# Antibody edits against a Microbacterium winged helix protein

The target is a winged helix DNA-binding domain-containing protein from Microbacterium.

Target sequence: MSESGSRPHPRTRLDDNFASPIRFSLLASLGDGVELDFAALREILQCGDSPLSKAISHLQAAEYVVARKGSLGNRPRTWVHSTAAGRAAFAGHLQALREIVALGGGPSL

Starting antibody Fv, numbered sequentially along each chain: VH: EVQLQESGPSLVKPSQTLSLTCSVTGVSVTSESWNWIRKFPGNKFEYMGYIYNNGEIYYNPSLKSRISFTRDTSKNQFYLKLNSVTTEDTATYYCAINPFDIWGAGTTVTVSS VL: DVVMTQSPVSLPVSLGDQASISCRSSQSLSIMGADLFVHWFLQKPGQSPKLLIYKVSNRASGVPDRFSGSGSGTDFTFKISRVEAEDLGVYFCFQYMKLPHTFGGGTKLEIK

All structures and binding effects here are computed estimates, which only experiments could confirm.

Candidate 1 changes light-chain leucine 99 to serine in CDR-L3. It is predicted to bind much better and becomes the incumbent. Leucine rested against target Gly33, whereas serine hydrogen-bonds to the backbone of Asp32 and Gly33. The smaller side chain probably lets this target loop settle closer, since heavy-chain Tyr50 and Tyr52 also gain hydrogen bonds, to target Glu35 and Gly33 respectively.

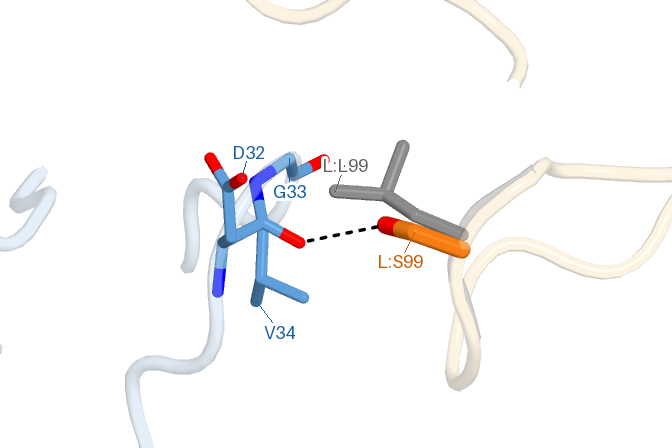
Light-chain leucine 99 to serine beside target Asp32, Gly33 and Val34, with the old side chain gray, the new orange and the target blue. Throughout, dashed lines are the polar contacts of just the one model drawn; only those that persist from model to model count as bonds in the text.

Candidate 2 changes light-chain methionine 97 to phenylalanine in CDR-L3. Predicted binding is essentially unchanged, so the incumbent stays. Methionine only grazed target Val34, and the ring finds no lasting partner.

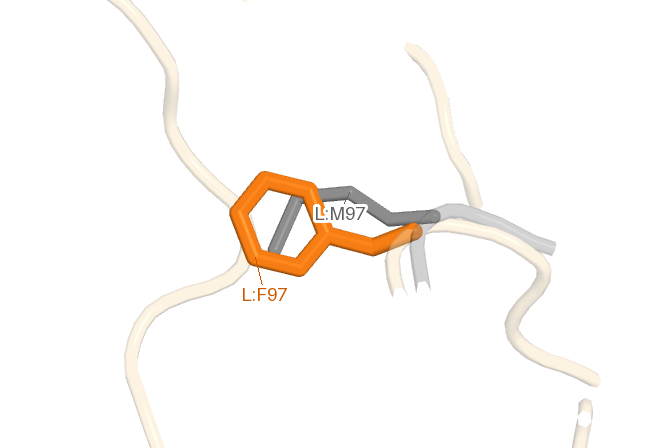
Light-chain methionine 97 to phenylalanine, with no target residue near enough to draw.

Candidate 3 changes heavy-chain tyrosine 52 to alanine in CDR-H2. The modelled interaction gets weaker, and the edit is dropped. Alanine still touches target His81 but cannot replace tyrosine's hydrogen bonds to the backbone of Gly33 and Val34. Heavy-chain Tyr50 also loses target Glu35.

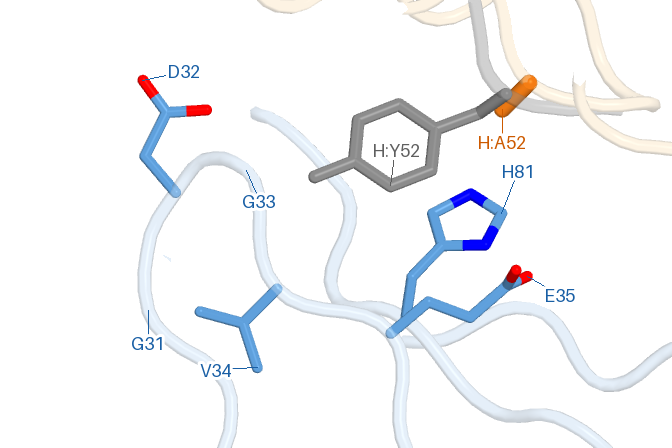
Heavy-chain tyrosine 52 to alanine near target Gly33, Val34 and His81.

Candidate 4 changes heavy-chain glutamate 56 to arginine in CDR-H2, plus asparagine 98 to valine and proline 99 to valine in CDR-H3. It is predicted to bind much worse and is discarded. No reliable pose emerges. Previously, Glu56 hydrogen-bonded to the target's Ala84 backbone, Asn98 bonded to Glu35, and Pro99 lay against Leu72 and Trp79. Any of the edits could be responsible.

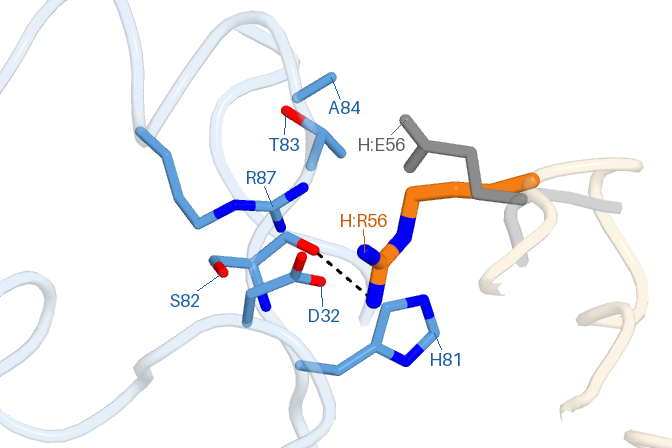
Heavy-chain glutamate 56 to arginine near target Thr83, Ala84 and Arg87.

Candidate 5 changes heavy-chain serine 33 to threonine (CDR-H1), heavy-chain aspartate 101 to glutamine (CDR-H3) and light-chain tyrosine 54 to aspartate (framework). The modelled interaction holds about level, and the incumbent remains. Threonine preserves serine's hydrogen bonds to target Glu35 and Arg68. Glutamine settles against target Leu72, while the new aspartate trades that leucine for a salt bridge to Arg77. Heavy-chain Tyr50 loses target Glu35, so gains and losses may cancel.

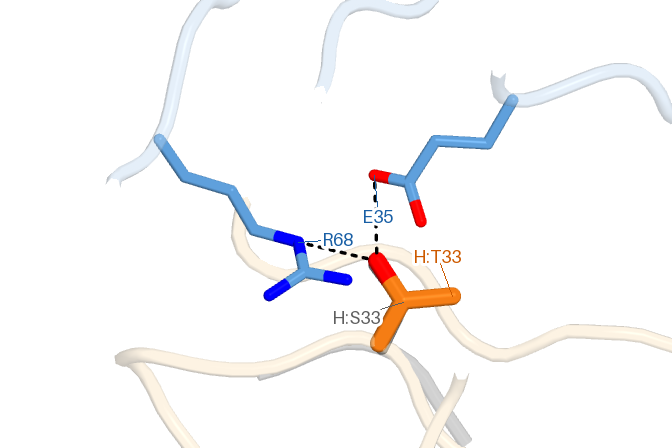
Heavy-chain serine 33 to threonine beside target Glu35 and Arg68.

Candidate 6 changes heavy-chain tyrosine 58 to aspartate in CDR-H2. It is predicted to bind about as well and is not kept. Aspartate touches target Gly33 but gives up the ring's contact with Asp32. Light-chain Ser99 also loses its hydrogen bonds, suggesting that its small size matters more than those bonds.

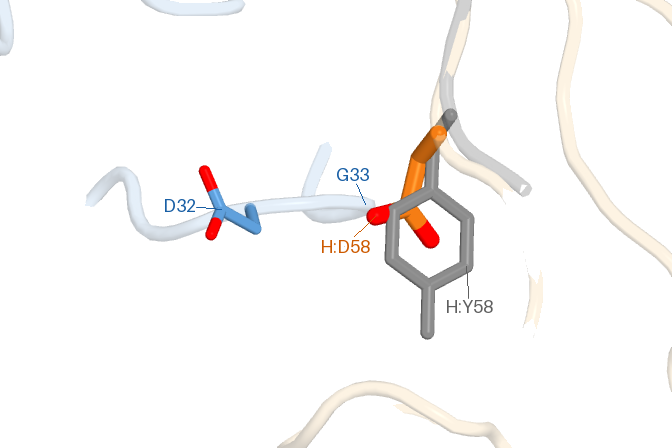
Heavy-chain tyrosine 58 to aspartate beside target Asp32 and Gly33.

Candidate 7 changes heavy-chain glutamate 56 to glutamine, light-chain leucine 36 to tryptophan (CDR-L1) and light-chain serine 99 to lysine. The modelled interaction gets much weaker, leaving the incumbent in place. The antibody has no dependable pose. Leu36 had fitted against target helix residues Ala40 and Glu43, and Ser99 against the Asp32–Gly33 loop. Both replacements are bulkier, so crowding is plausible, though unproven.

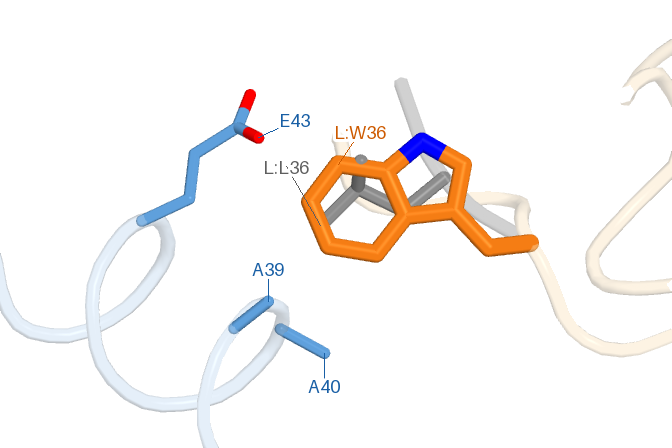
Light-chain leucine 36 to tryptophan near target Ala39, Ala40 and Glu43.

Candidate 8 changes only light-chain leucine 36 to isoleucine. Predicted binding is far worse, and leucine stays. Again the pose is uncertain. Isoleucine is equally large and similarly hydrophobic but branches nearer the backbone, so the fit against target Ala40 and Glu43 seems to depend on shape.

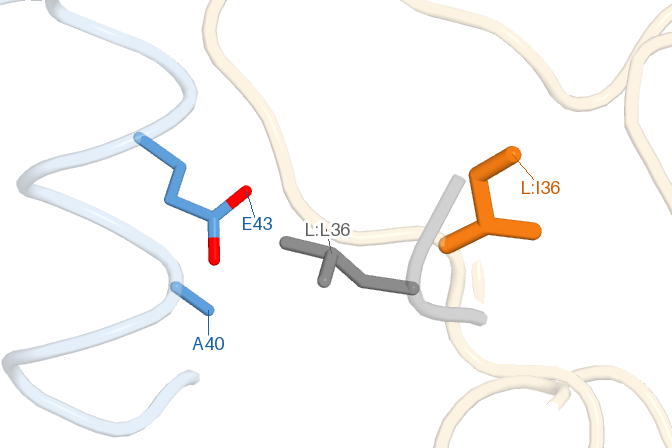
Light-chain leucine 36 to isoleucine beside target Ala40 and Glu43.

Candidate 9 makes light-chain edits of alanine 34 to valine (CDR-L1), alanine 60 to leucine (CDR-L2) and serine 99 to valine. The modelled interaction gets stronger, and this becomes the incumbent. Val34 adds target Ile44 to alanine's contact with Glu43. Leu60 reaches target Leu72 and Gly73, where alanine had no steady contact. Val99 exchanges serine's hydrogen bonds for packing against target Asp32, while heavy-chain Tyr50 shifts from target Glu35 to the Gly33 backbone. Extra nonpolar contact probably helps, but no edit can be credited alone.

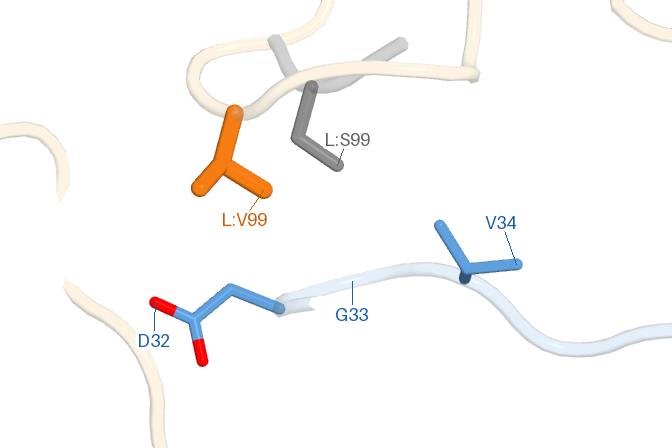
Light-chain serine 99 to valine beside target Asp32, Gly33 and Val34.

Candidate 10 changes heavy-chain tyrosine 52 to glycine and light-chain valine 99 to leucine. It is predicted to bind much worse and is set aside. Glycine gives up target Gly33 and His81, and the antibody shifts, bringing Leu99 against target Glu35 and His81. Heavy-chain Tyr50 is pulled off target Gly33, and heavy-chain Glu32 loses its salt bridge to target Arg68.

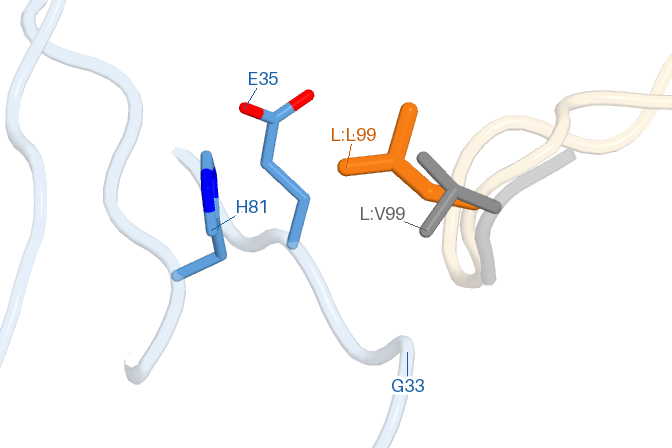
Light-chain valine 99 to leucine near target Gly33, Glu35 and His81.

Candidate 11 changes heavy-chain tyrosine 52 to leucine, heavy-chain asparagine 54 to methionine (CDR-H2) and light-chain leucine 36 to threonine. The modelled interaction weakens sharply, so none is kept. Methionine touches target Val66 as asparagine did. Leu52 keeps target His81 but loses the Gly33 hydrogen bond, and threonine only brushes the helix where leucine covered target Ala40 and Ile44. Both losses echo earlier candidates.

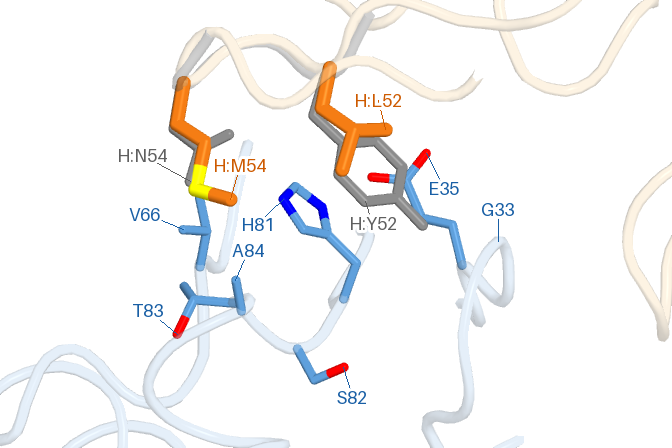
Heavy-chain asparagine 54 to methionine and tyrosine 52 to leucine near target Gly33, Val66 and His81.

Candidate 12 changes heavy-chain tyrosine 52 to phenylalanine and light-chain isoleucine 31 to valine (CDR-L1). It is predicted to bind worse, and the incumbent stands. Phenylalanine lies against target Gly33 and His81 but lacks a hydroxyl to bond with the backbone. The shorter valine scarcely reaches target Ile44, and heavy-chain Glu56 ends up near the like-charged target Asp32. Each could contribute.

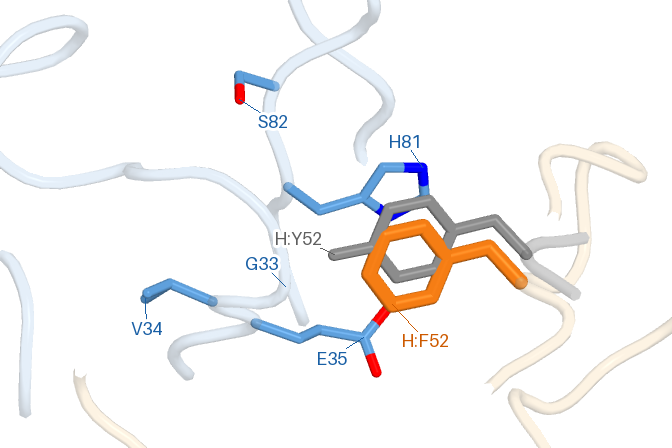
Heavy-chain tyrosine 52 to phenylalanine near target Gly33, Val34 and His81.

Candidate 13 changes heavy-chain tyrosine 52 to phenylalanine, light-chain valine 34 to alanine and light-chain leucine 60 to alanine. The modelled interaction gets much weaker, and the edits are dropped. The hydrogen bond to target Gly33 disappears again. Ala34 retains target Glu43 and Ile44, but Ala60 loses Leu72 and Gly73. The steeper fall than in candidate 12 hints that the larger light-chain residues help, particularly Leu60.

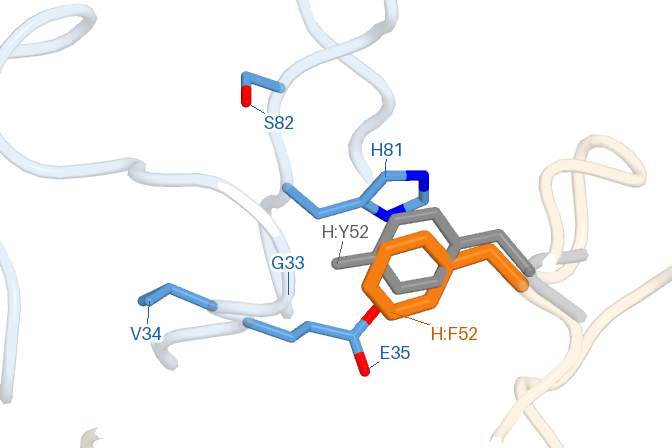
Heavy-chain tyrosine 52 to phenylalanine near target Gly33, Glu35 and His81.

Candidate 14 makes heavy-chain edits of tyrosine 52 to threonine, asparagine 98 to glutamate and aspartate 101 to asparagine. Binding is predicted to be much worse, so the incumbent stays. No trustworthy pose remains. Besides removing the tyrosine, the edits put an acid where Asn98 bonded to target Glu35, which could cause repulsion. They also alter Asp101, which bonded to the target's Gly73 backbone.

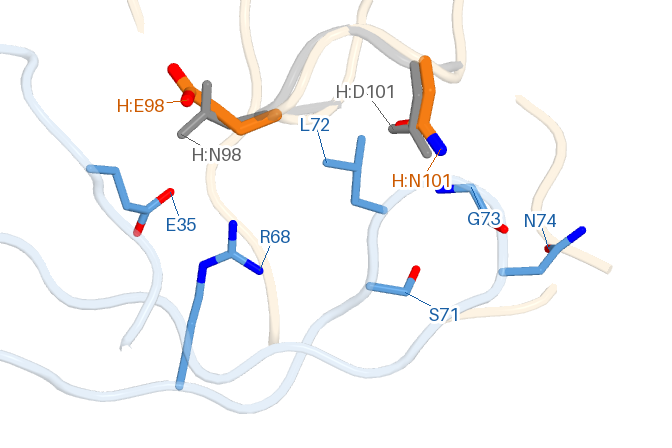
Heavy-chain asparagine 98 to glutamate and aspartate 101 to asparagine near target Glu35, Arg68, Leu72 and Gly73.

Candidate 15 makes heavy-chain edits of tyrosine 50 to aspartate (CDR-H2) and proline 99 to threonine. It is predicted to bind far worse and is not retained. With no convincing pose, only the old contacts offer clues: Tyr50 held target Gly33, and Pro99 met Leu72 and Trp79. Aspartate may suit the acidic target loop poorly, and threonine lacks proline's rigid, nonpolar ring.

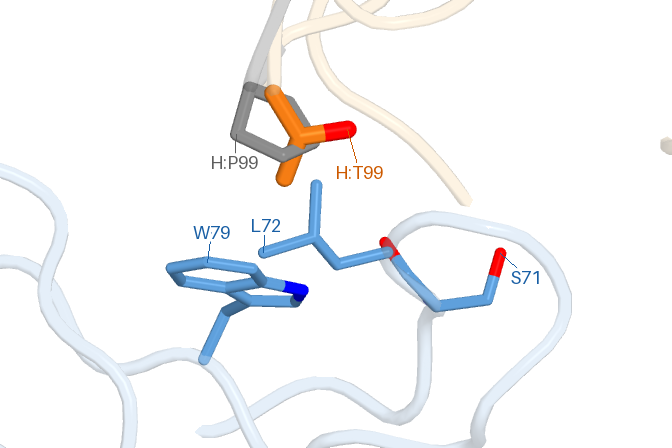
Heavy-chain proline 99 to threonine near target Ser71, Leu72 and Trp79.

Candidate 16 makes light-chain edits of tyrosine 54 to glutamate and valine 99 to lysine. The modelled interaction gets considerably weaker, and both are dropped. Glutamate forms a salt bridge with target Arg77 but leaves Leu72. Lysine meets target Gly33 rather than pairing with Asp32, the pose moves, and heavy-chain Tyr50 loses target Gly33. Since candidate 5 tolerated an acid at 54, the long lysine is the likelier cause.

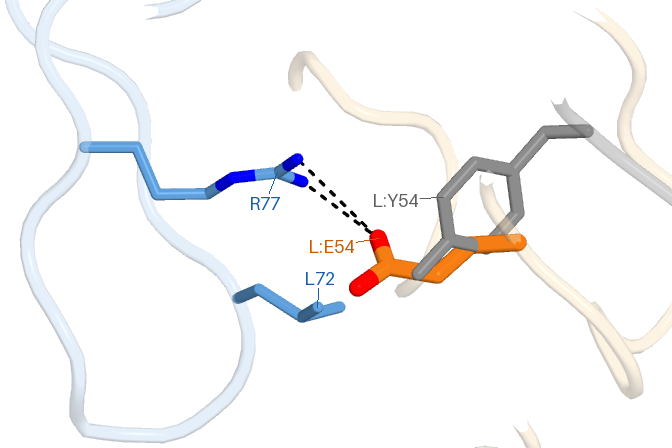
Light-chain tyrosine 54 to glutamate beside target Leu72 and Arg77.

Candidate 17 changes heavy-chain glutamate 32 to glutamine (CDR-H1) and light-chain methionine 32 to phenylalanine (CDR-L1). It is predicted to bind better and becomes the incumbent. Glutamine replaces the salt bridge to target Arg68 with hydrogen bonds to Arg68 and the Lys69 backbone; its amide can both donate and accept. Phenylalanine, like methionine, only skims the target, and light-chain Ile31 loses target Ile44. The contacts point toward glutamine, but neither edit is tested alone.

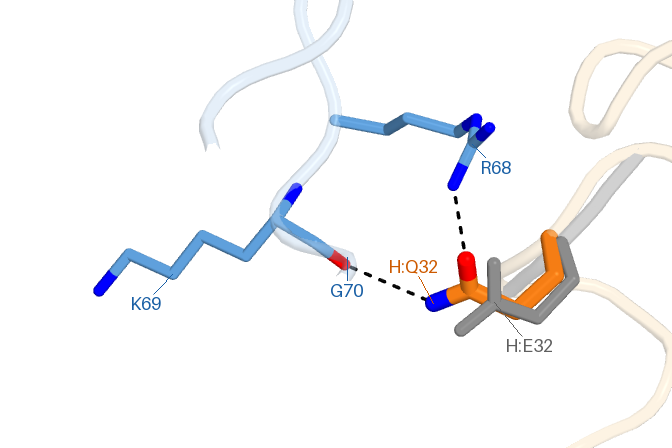
Heavy-chain glutamate 32 to glutamine beside target Arg68, Lys69 and Gly70.

Candidate 18 makes heavy-chain edits of tyrosine 50 to isoleucine, asparagine 54 to leucine and asparagine 98 to isoleucine. The modelled interaction gets weaker, and the incumbent stays. Leu54 keeps target Val66, but Ile50 hardly reaches Gly33, and Ile98 trades hydrogen bonds with Glu35 and Arg68 for contact with Trp79. Nonpolar packing apparently does not repay the lost polar bonds.

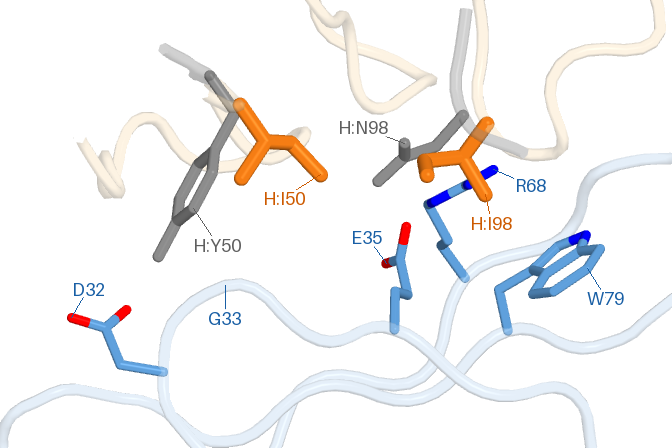
Heavy-chain asparagine 98 to isoleucine and tyrosine 50 to isoleucine near target Gly33, Glu35, Arg68 and Trp79.

The best design is candidate 17, predicted to bind much better than the start. It carries heavy-chain Gln32 and light-chain Phe32, Val34, Leu60 and Val99.

Final sequence: VH: EVQLQESGPSLVKPSQTLSLTCSVTGVSVTSQSWNWIRKFPGNKFEYMGYIYNNGEIYYNPSLKSRISFTRDTSKNQFYLKLNSVTTEDTATYYCAINPFDIWGAGTTVTVSS VL: DVVMTQSPVSLPVSLGDQASISCRSSQSLSIFGVDLFVHWFLQKPGQSPKLLIYKVSNRLSGVPDRFSGSGSGTDFTFKISRVEAEDLGVYFCFQYMKVPHTFGGGTKLEIK

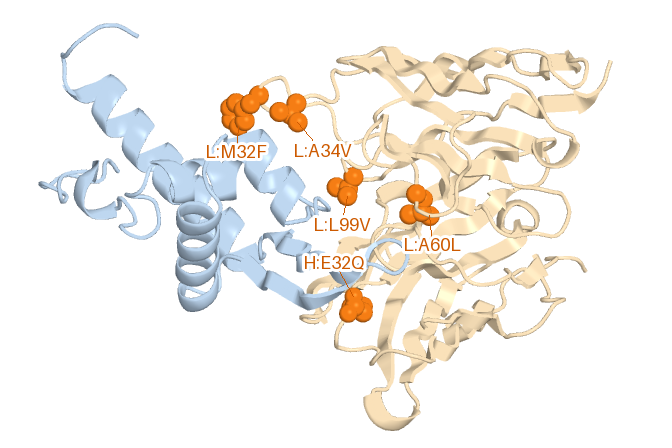
The final complex, with the target pale blue, the binder pale orange and side chains that differ from the start as orange spheres.

The predictions favor hydrogen bonding to the target's Gly33 backbone through heavy-chain Tyr50 and Tyr52, with a small serine or valine alongside at light-chain 99. They favor neutral polar side chains at heavy-chain 32, 33 and 98, facing target Glu35 and Arg68. Nonpolar contacts flank this center: light-chain Val34 and Leu36 on the helix bearing target Ile44, and heavy-chain Pro99 and light-chain Leu60 around target Leu72. Heavy-chain Glu56 and light-chain Lys55 pair with target Arg87 and Asp37, respectively.

The predictions most clearly discourage replacing heavy-chain Tyr52 or light-chain Leu36, or putting a long side chain at light-chain 99. Replacing heavy-chain Tyr50, Glu56, Asn98 or Pro99 also looks unfavorable, though that evidence comes only from combined edits.